# Nanobody swaps against a Pedobacter adhesin domain

The target is the auto-transporter adhesin head GIN domain-containing protein from Pedobacter: MDPKSLYIMKPLAPSTKLSIYLEDRSAFDMDIQNTSKDTLILKRANHKDQIIVKGKISISVDPKIDIEILNVSRKGIKPIVRIYNHKSKVVDEVSDIK

The starting nanobody, numbered sequentially along its chain, is: QVQLVESGGGLVQPRGSLRLSCAASGFISRFVAISWYRQAPGKEREMVSTIYIAVGRTNYSDSVKGRFTISRDNAKNTVYLHMNSLKPEDTAVYYCNAKSPEEDPWGQGTQVTVSS

Every structure and outcome here comes from computational prediction, and nothing is measured in an assay.

## The three binding loops

Should I prioritize V32N+Y52W+K99I when choosing which binders to make? No, predicted binding falls sharply. In the starting binder, CDR1's Val32 rests against target Thr39, Ile41 and Ile51, CDR2's Tyr52 meets Ile41, Leu70 and Val72, and CDR3's Lys99 grazes Asp49 and Ile51. The variant has no reliable pose. Polar asparagine or bulky tryptophan may suit these largely nonpolar surfaces poorly, but the swaps cannot be separated.

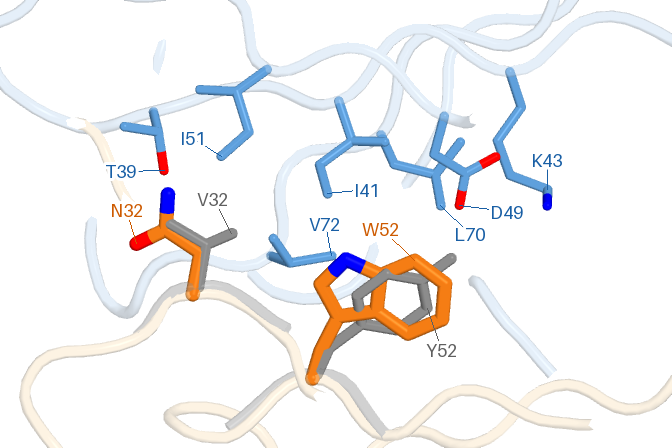
Y52W and V32N laid onto the earlier pose, with old side chains gray, new ones orange and target residues, including Ile41, Ile51 and Leu70, blue. Dashes in these pictures mark polar contacts in a single prediction; a bond that most other predictions lack is treated as absent in the text.

Would V32I+V55A+N59A be preferred over the best design so far? No, it is predicted to bind far worse, with no dependable placement. It enlarges the binder's Val32, shortens Val55 where it meets target Val72 and Ser73, and trims Asn59, which brushes target Lys43. Any of these could contribute.

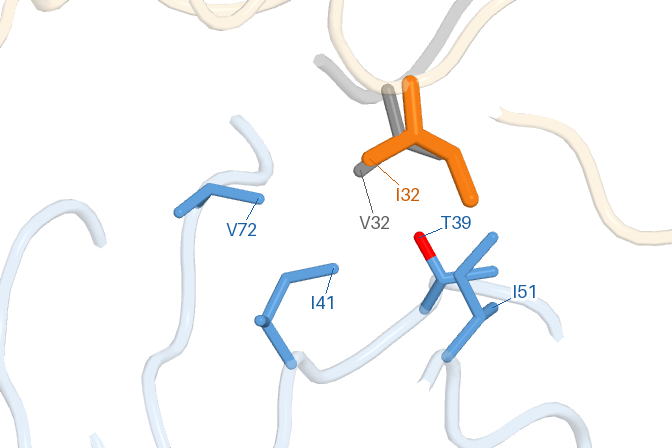
V32I beside target Thr39, Ile41, Ile51 and Val72.

## The CDR2 tip and its partners in CDR3

Imagine a binder differing only by V55I. How would its affinity compare? It is predicted to be roughly unchanged, so the swap is not kept. Isoleucine still touches target Val72 and Ser73 and also reaches Ser15, while the binder's Pro101 loses target Val53. The site seems to have room for one more carbon.

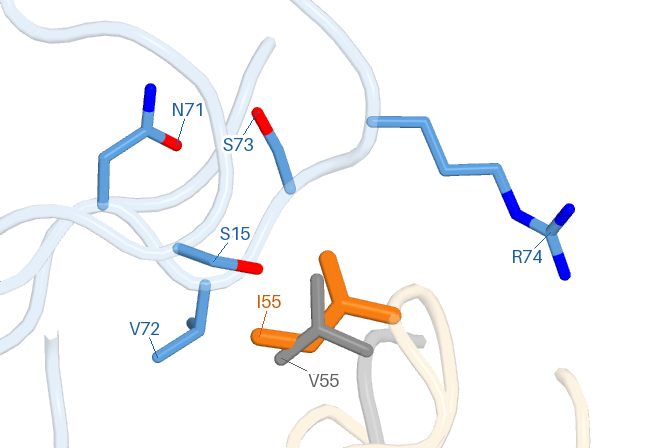
V55I beside target Ser15, Val72 and Ser73.

Is V55A worse at binding than the best design so far? Yes, it is predicted to be far worse, and no convincing complex forms. Alanine probably cannot cover target Val72 and Ser73 as branched valine does. This swap could by itself explain the earlier result for V32I+V55A+N59A.

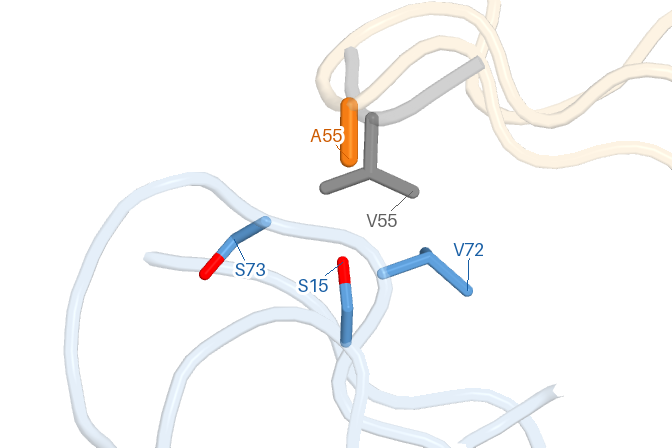
V55A beside target Ser15, Val72 and Ser73.

Assume A54P+V55A+P101A were introduced. Is binding predicted to drop? Yes, steeply, and the pose becomes uncertain. The binder's Ala54 touches target Ser73 and makes a backbone hydrogen bond to Arg74, which proline might disturb, while Pro101 leans on target Val53. Since V55A is damaging alone, this says little about the other swaps.

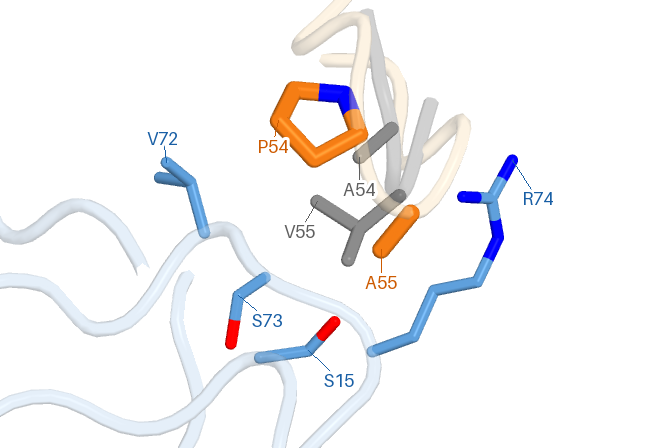
A54P and V55A beside target Val72, Ser73 and Arg74.

Should I prioritize S100I? No, predicted binding falls. The binder's Ser100 only skims target Ile51, and isoleucine gives no trustworthy pose. So faint a contact does not explain the drop; a small residue may help CDR3 hold its shape.

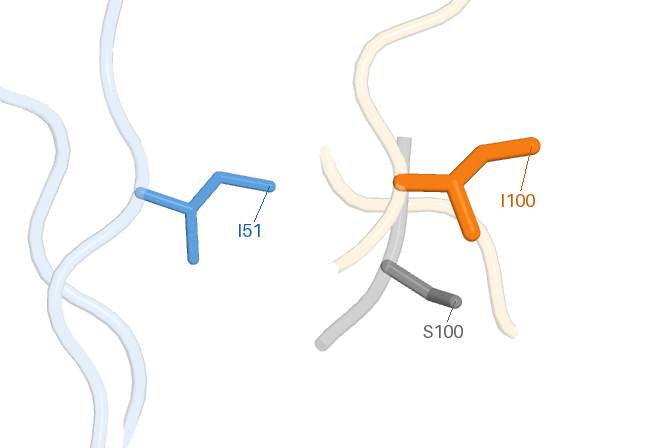
S100I beside target Ile51.

Would V55F+S100W+P101V be preferred for engaging the target? No, the best design so far is predicted to bind much better. Large rings replace the binder's Val55, next to target Val72, and Ser100, next to Ile51, while valine replaces the proline on Val53. The variant cannot be reliably placed. Crowding is plausible, though no single swap can be blamed.

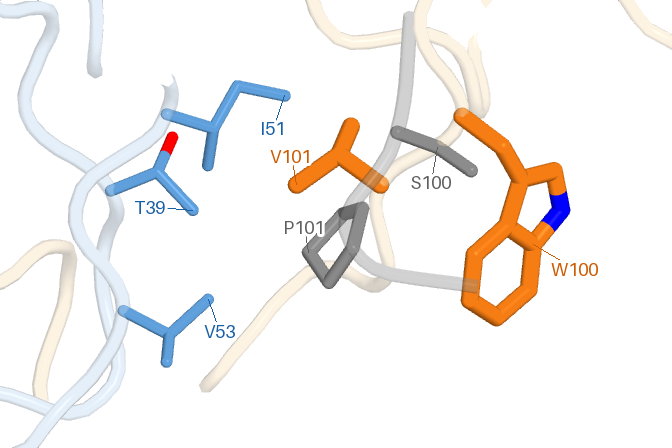
P101V and S100W laid onto the earlier pose, near target Thr39, Ile51 and Val53.

## The strands of CDR2

Imagine a version carrying Y52V+R57H+P101L. How would its affinity compare? It is predicted to be far lower, with no settled binding position. The binder gives up the Tyr52 ring on target Ile41, Leu70 and Val72, the Arg57 that touches Ser15 and hydrogen-bonds to the Ile97 backbone, and the proline on Val53. Which change matters most is unresolved.

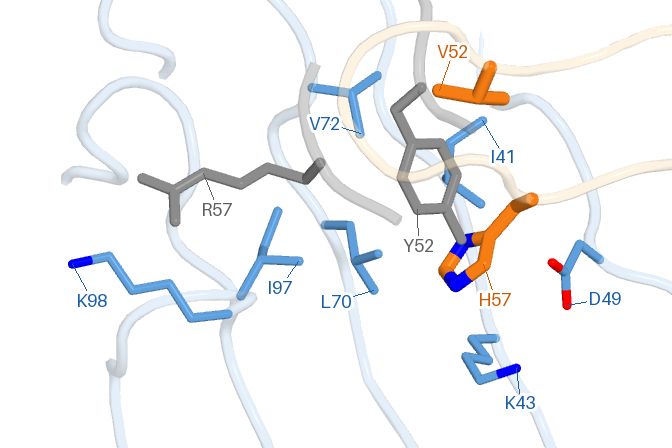
Y52V and R57H near target Ile41, Leu70, Val72 and Ile97.

Is Y52K worse at binding? Yes, far worse in the prediction, and the pose is no longer credible. Flexible, charged lysine is probably a poor substitute for a flat ring against target Ile41, Leu70 and Val72, especially with the target's own Lys43 nearby.

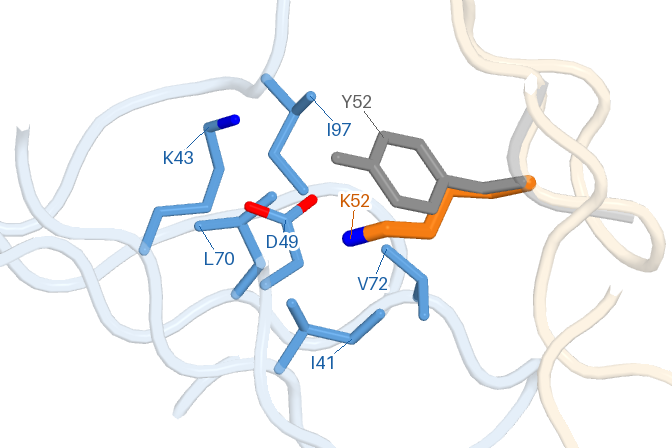
Y52K laid onto the earlier pose, near target Ile41, Lys43, Leu70 and Val72.

Assume R57V were introduced. Is binding predicted to drop? No, it is predicted to rise, and this becomes the best design so far. The binder trades arginine's Ser15 contact and its hydrogen bond to the target Ile97 backbone for valine nestled against Ile97. Its Pro101 also leaves target Val53. A compact nonpolar contact apparently suits this spot better than a long, charged side chain.

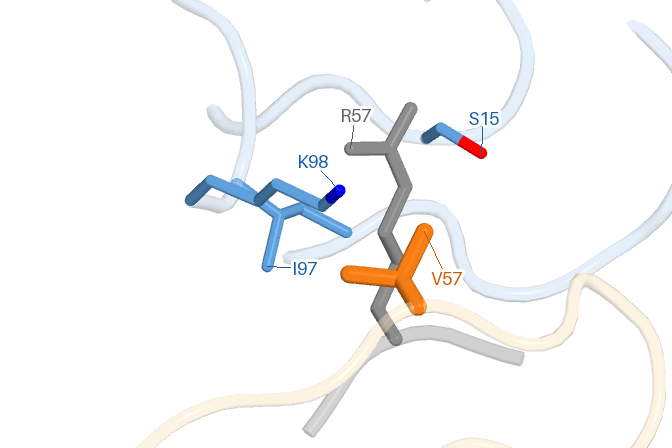
R57V beside target Ser15, Ile97 and Lys98.

## CDR3 and its partners in CDR2

Should I prioritize E102L on top of R57V? There is no particular reason to: predicted binding is about the same, and the swap is set aside. Neither glutamate nor leucine at binder position 102 makes a lasting target contact, which probably explains the indifference.

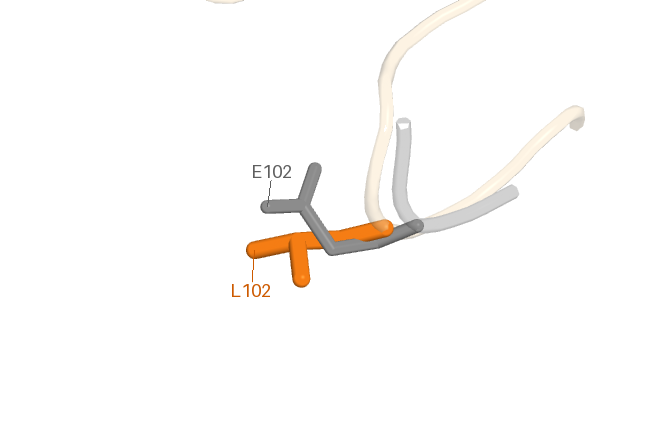
E102L, with no target residue close enough to be drawn.

Would V55I+K99L+E102L be preferred over the best design so far? Yes, it is predicted to bind far better, and all three swaps carry forward. The binder's Ile55 keeps target Val72 and Ser73, gaining Ser15 and losing Arg74. Leu99 lies against target Asp49 and Ile51, as lysine did, and Leu102 still makes no steady contact. The binder's Tyr52 leaves Ile41 and gains hydrogen bonds to target Lys43 and Asp49, while its Asn97 gains one to Lys48.

V55I and E102L each looked neutral alone, which points toward K99L, whose uncharged side chain may suit Ile51. But K99L is not tested alone, V55I was tested before R57V, and the swaps may cooperate.

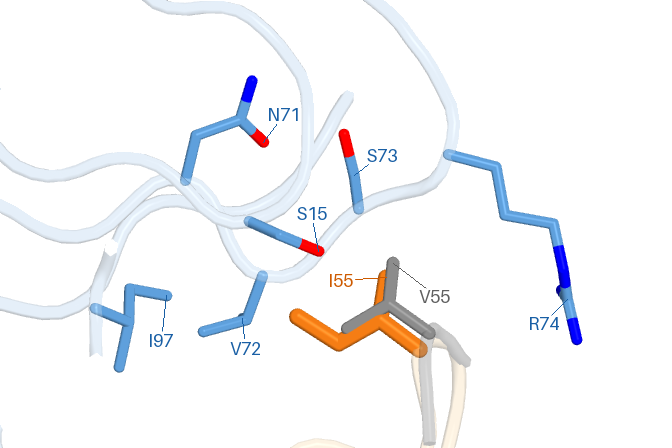
V55I beside target Ser15, Val72, Ser73 and Arg74.

Imagine this binder with only N97Y added. How would its affinity compare? It is predicted to be lower. The binder's Asn97 hydrogen-bonds to target Lys48, whereas tyrosine just rests against it. Binder Trp106 also loses Lys48, and Pro101 loses Val53, which it had regained. The larger ring may displace its neighbors.

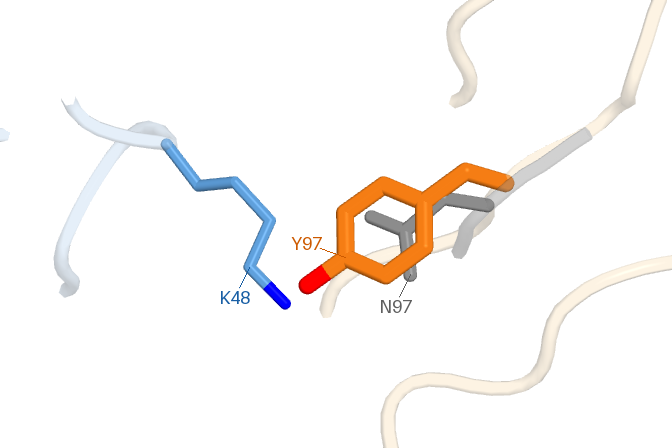
N97Y beside target Lys48.

Is N59T+L99I+P101R worse at binding? No, it is predicted to be better and becomes the best design so far. Binder position 59 shifts from grazing target Lys43 to grazing Ile97, and Ile99 keeps Asp49 and Ile51. Arg101 retains proline's Val53 contact, drops Ile51 and hydrogen-bonds to the target Lys37 backbone. The credit cannot be divided here. The binder's Asn97 loses its hydrogen bond to Lys48, so that bond seems dispensable.

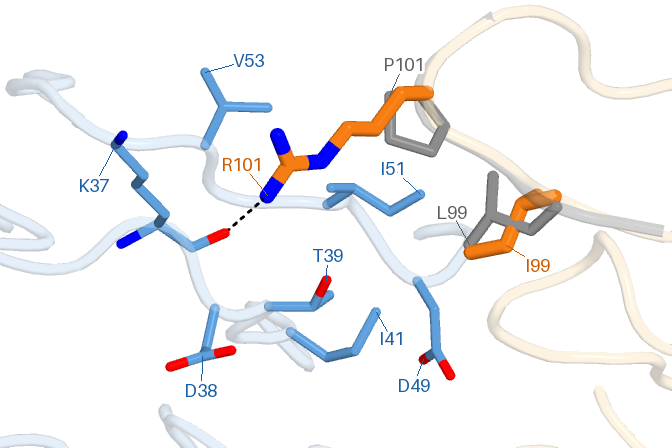
L99I and P101R near target Lys37, Asp49, Ile51 and Val53.

Assume Y52A+T59G+N97F were introduced. Is binding predicted to drop? Yes, greatly, leaving no reliable pose. Alanine removes the binder tyrosine that bonds to target Lys43 and Asp49 and covers Leu70 and Val72. That is the likeliest cause, since binder Thr59 and Asn97 only brush target Ile97 and Lys48. Still, flexible glycine and bulky phenylalanine could add to the loss.

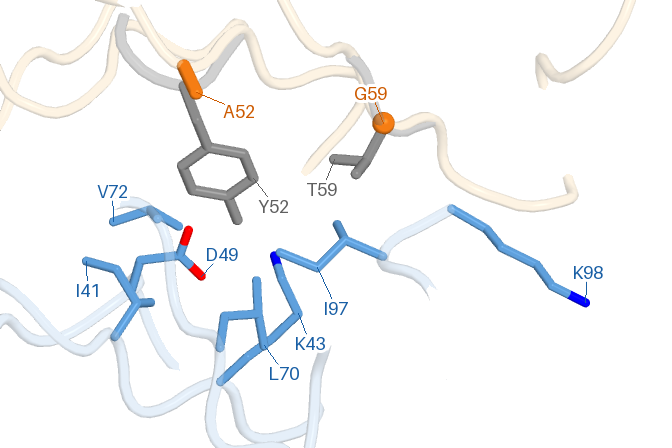
Y52A and T59G laid onto the earlier pose, near target Lys43, Asp49, Leu70, Val72 and Ile97.

## The CDR3 tip

Should I prioritize the reversal R101P? There is no particular reason to, as predicted binding stays about level, so the binder keeps arginine. Proline gives up the hydrogen bond to target Lys37 but touches both Ile51 and Val53. This suggests that the earlier gain from N59T+L99I+P101R does not depend on arginine.

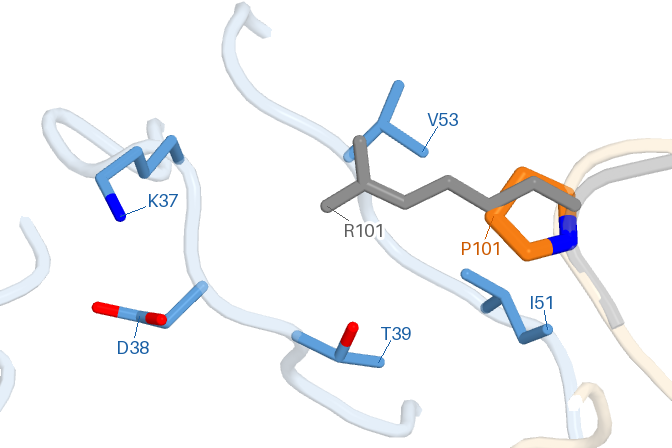
R101P near target Lys37, Ile51 and Val53.

Would S100K be preferred over the best design so far? No, it is predicted to bind far worse. Serine's faint contact with target Ile51 disappears, and lysine finds no steady partner. The binder's Val32 also loses Ile51, and Arg101 loses Val53. As with isoleucine, a larger residue here may distort the loop.

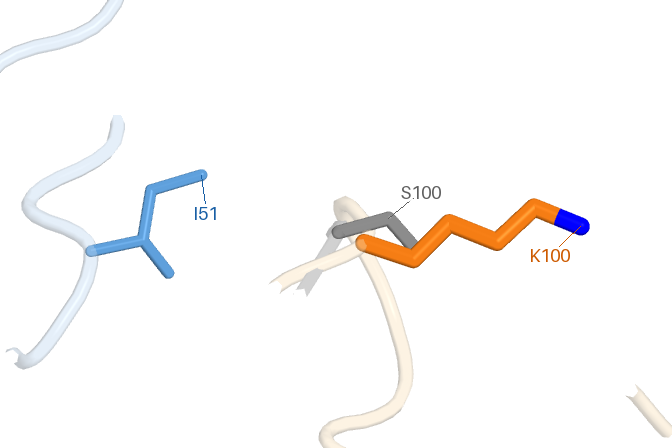
S100K near target Ile51.

Imagine a binder differing only by R101W. How would its affinity compare? It is predicted to be lower, so the swap is not kept. Tryptophan loses arginine's hydrogen bond to target Lys37 and only skims Thr39, Ile51 and Val53. Since proline manages without that bond, the ring's poor fit against Val53 is the likelier cause.

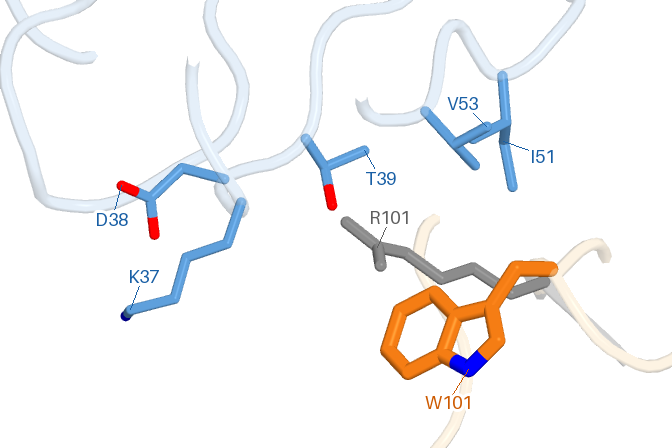
R101W near target Lys37, Thr39, Ile51 and Val53.

## What the predictions favor

The best design overall carries V55I+R57V+N59T+K99I+P101R+E102L and is predicted to bind far better than the start, with a confidently modelled interface: QVQLVESGGGLVQPRGSLRLSCAASGFISRFVAISWYRQAPGKEREMVSTIYIAIGVTTYSDSVKGRFTISRDNAKNTVYLHMNSLKPEDTAVYYCNAISRLEDPWGQGTQVTVSS

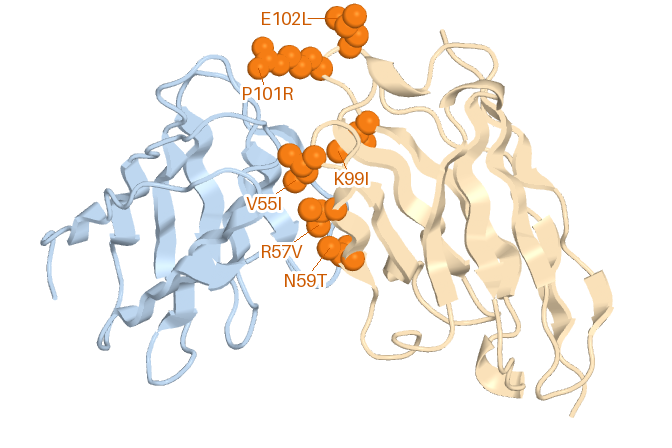
The final complex, with the target pale blue, the binder pale orange and side chains that differ from the start as orange spheres.

The predictions favor branched, nonpolar binder residues of moderate size: Val32 on target Thr39, Ile41 and Ile51, Ile55 on Ser15, Val72 and Ser73, Val57 on Ile97, and isoleucine or leucine at 99 on Asp49 and Ile51. Of these, position 57 has the only gain traced to a single swap. Between them, the binder's Tyr52 supplies a ring for target Leu70 and Val72 and hydrogen bonds to Lys43 and Asp49.

Around this core, the binder's Ala54 backbone bonds to target Arg74, and either arginine or proline at 101 meets target Val53. Binder Tyr37 and Trp106 flank target Lys48, and Asp104 forms a salt bridge with it, though none of these three is varied.

The predictions argue against lysine at binder position 52, alanine at 55, tyrosine at 97 and tryptophan at 101. They also favor keeping small Ser100, even though it hardly contacts the target.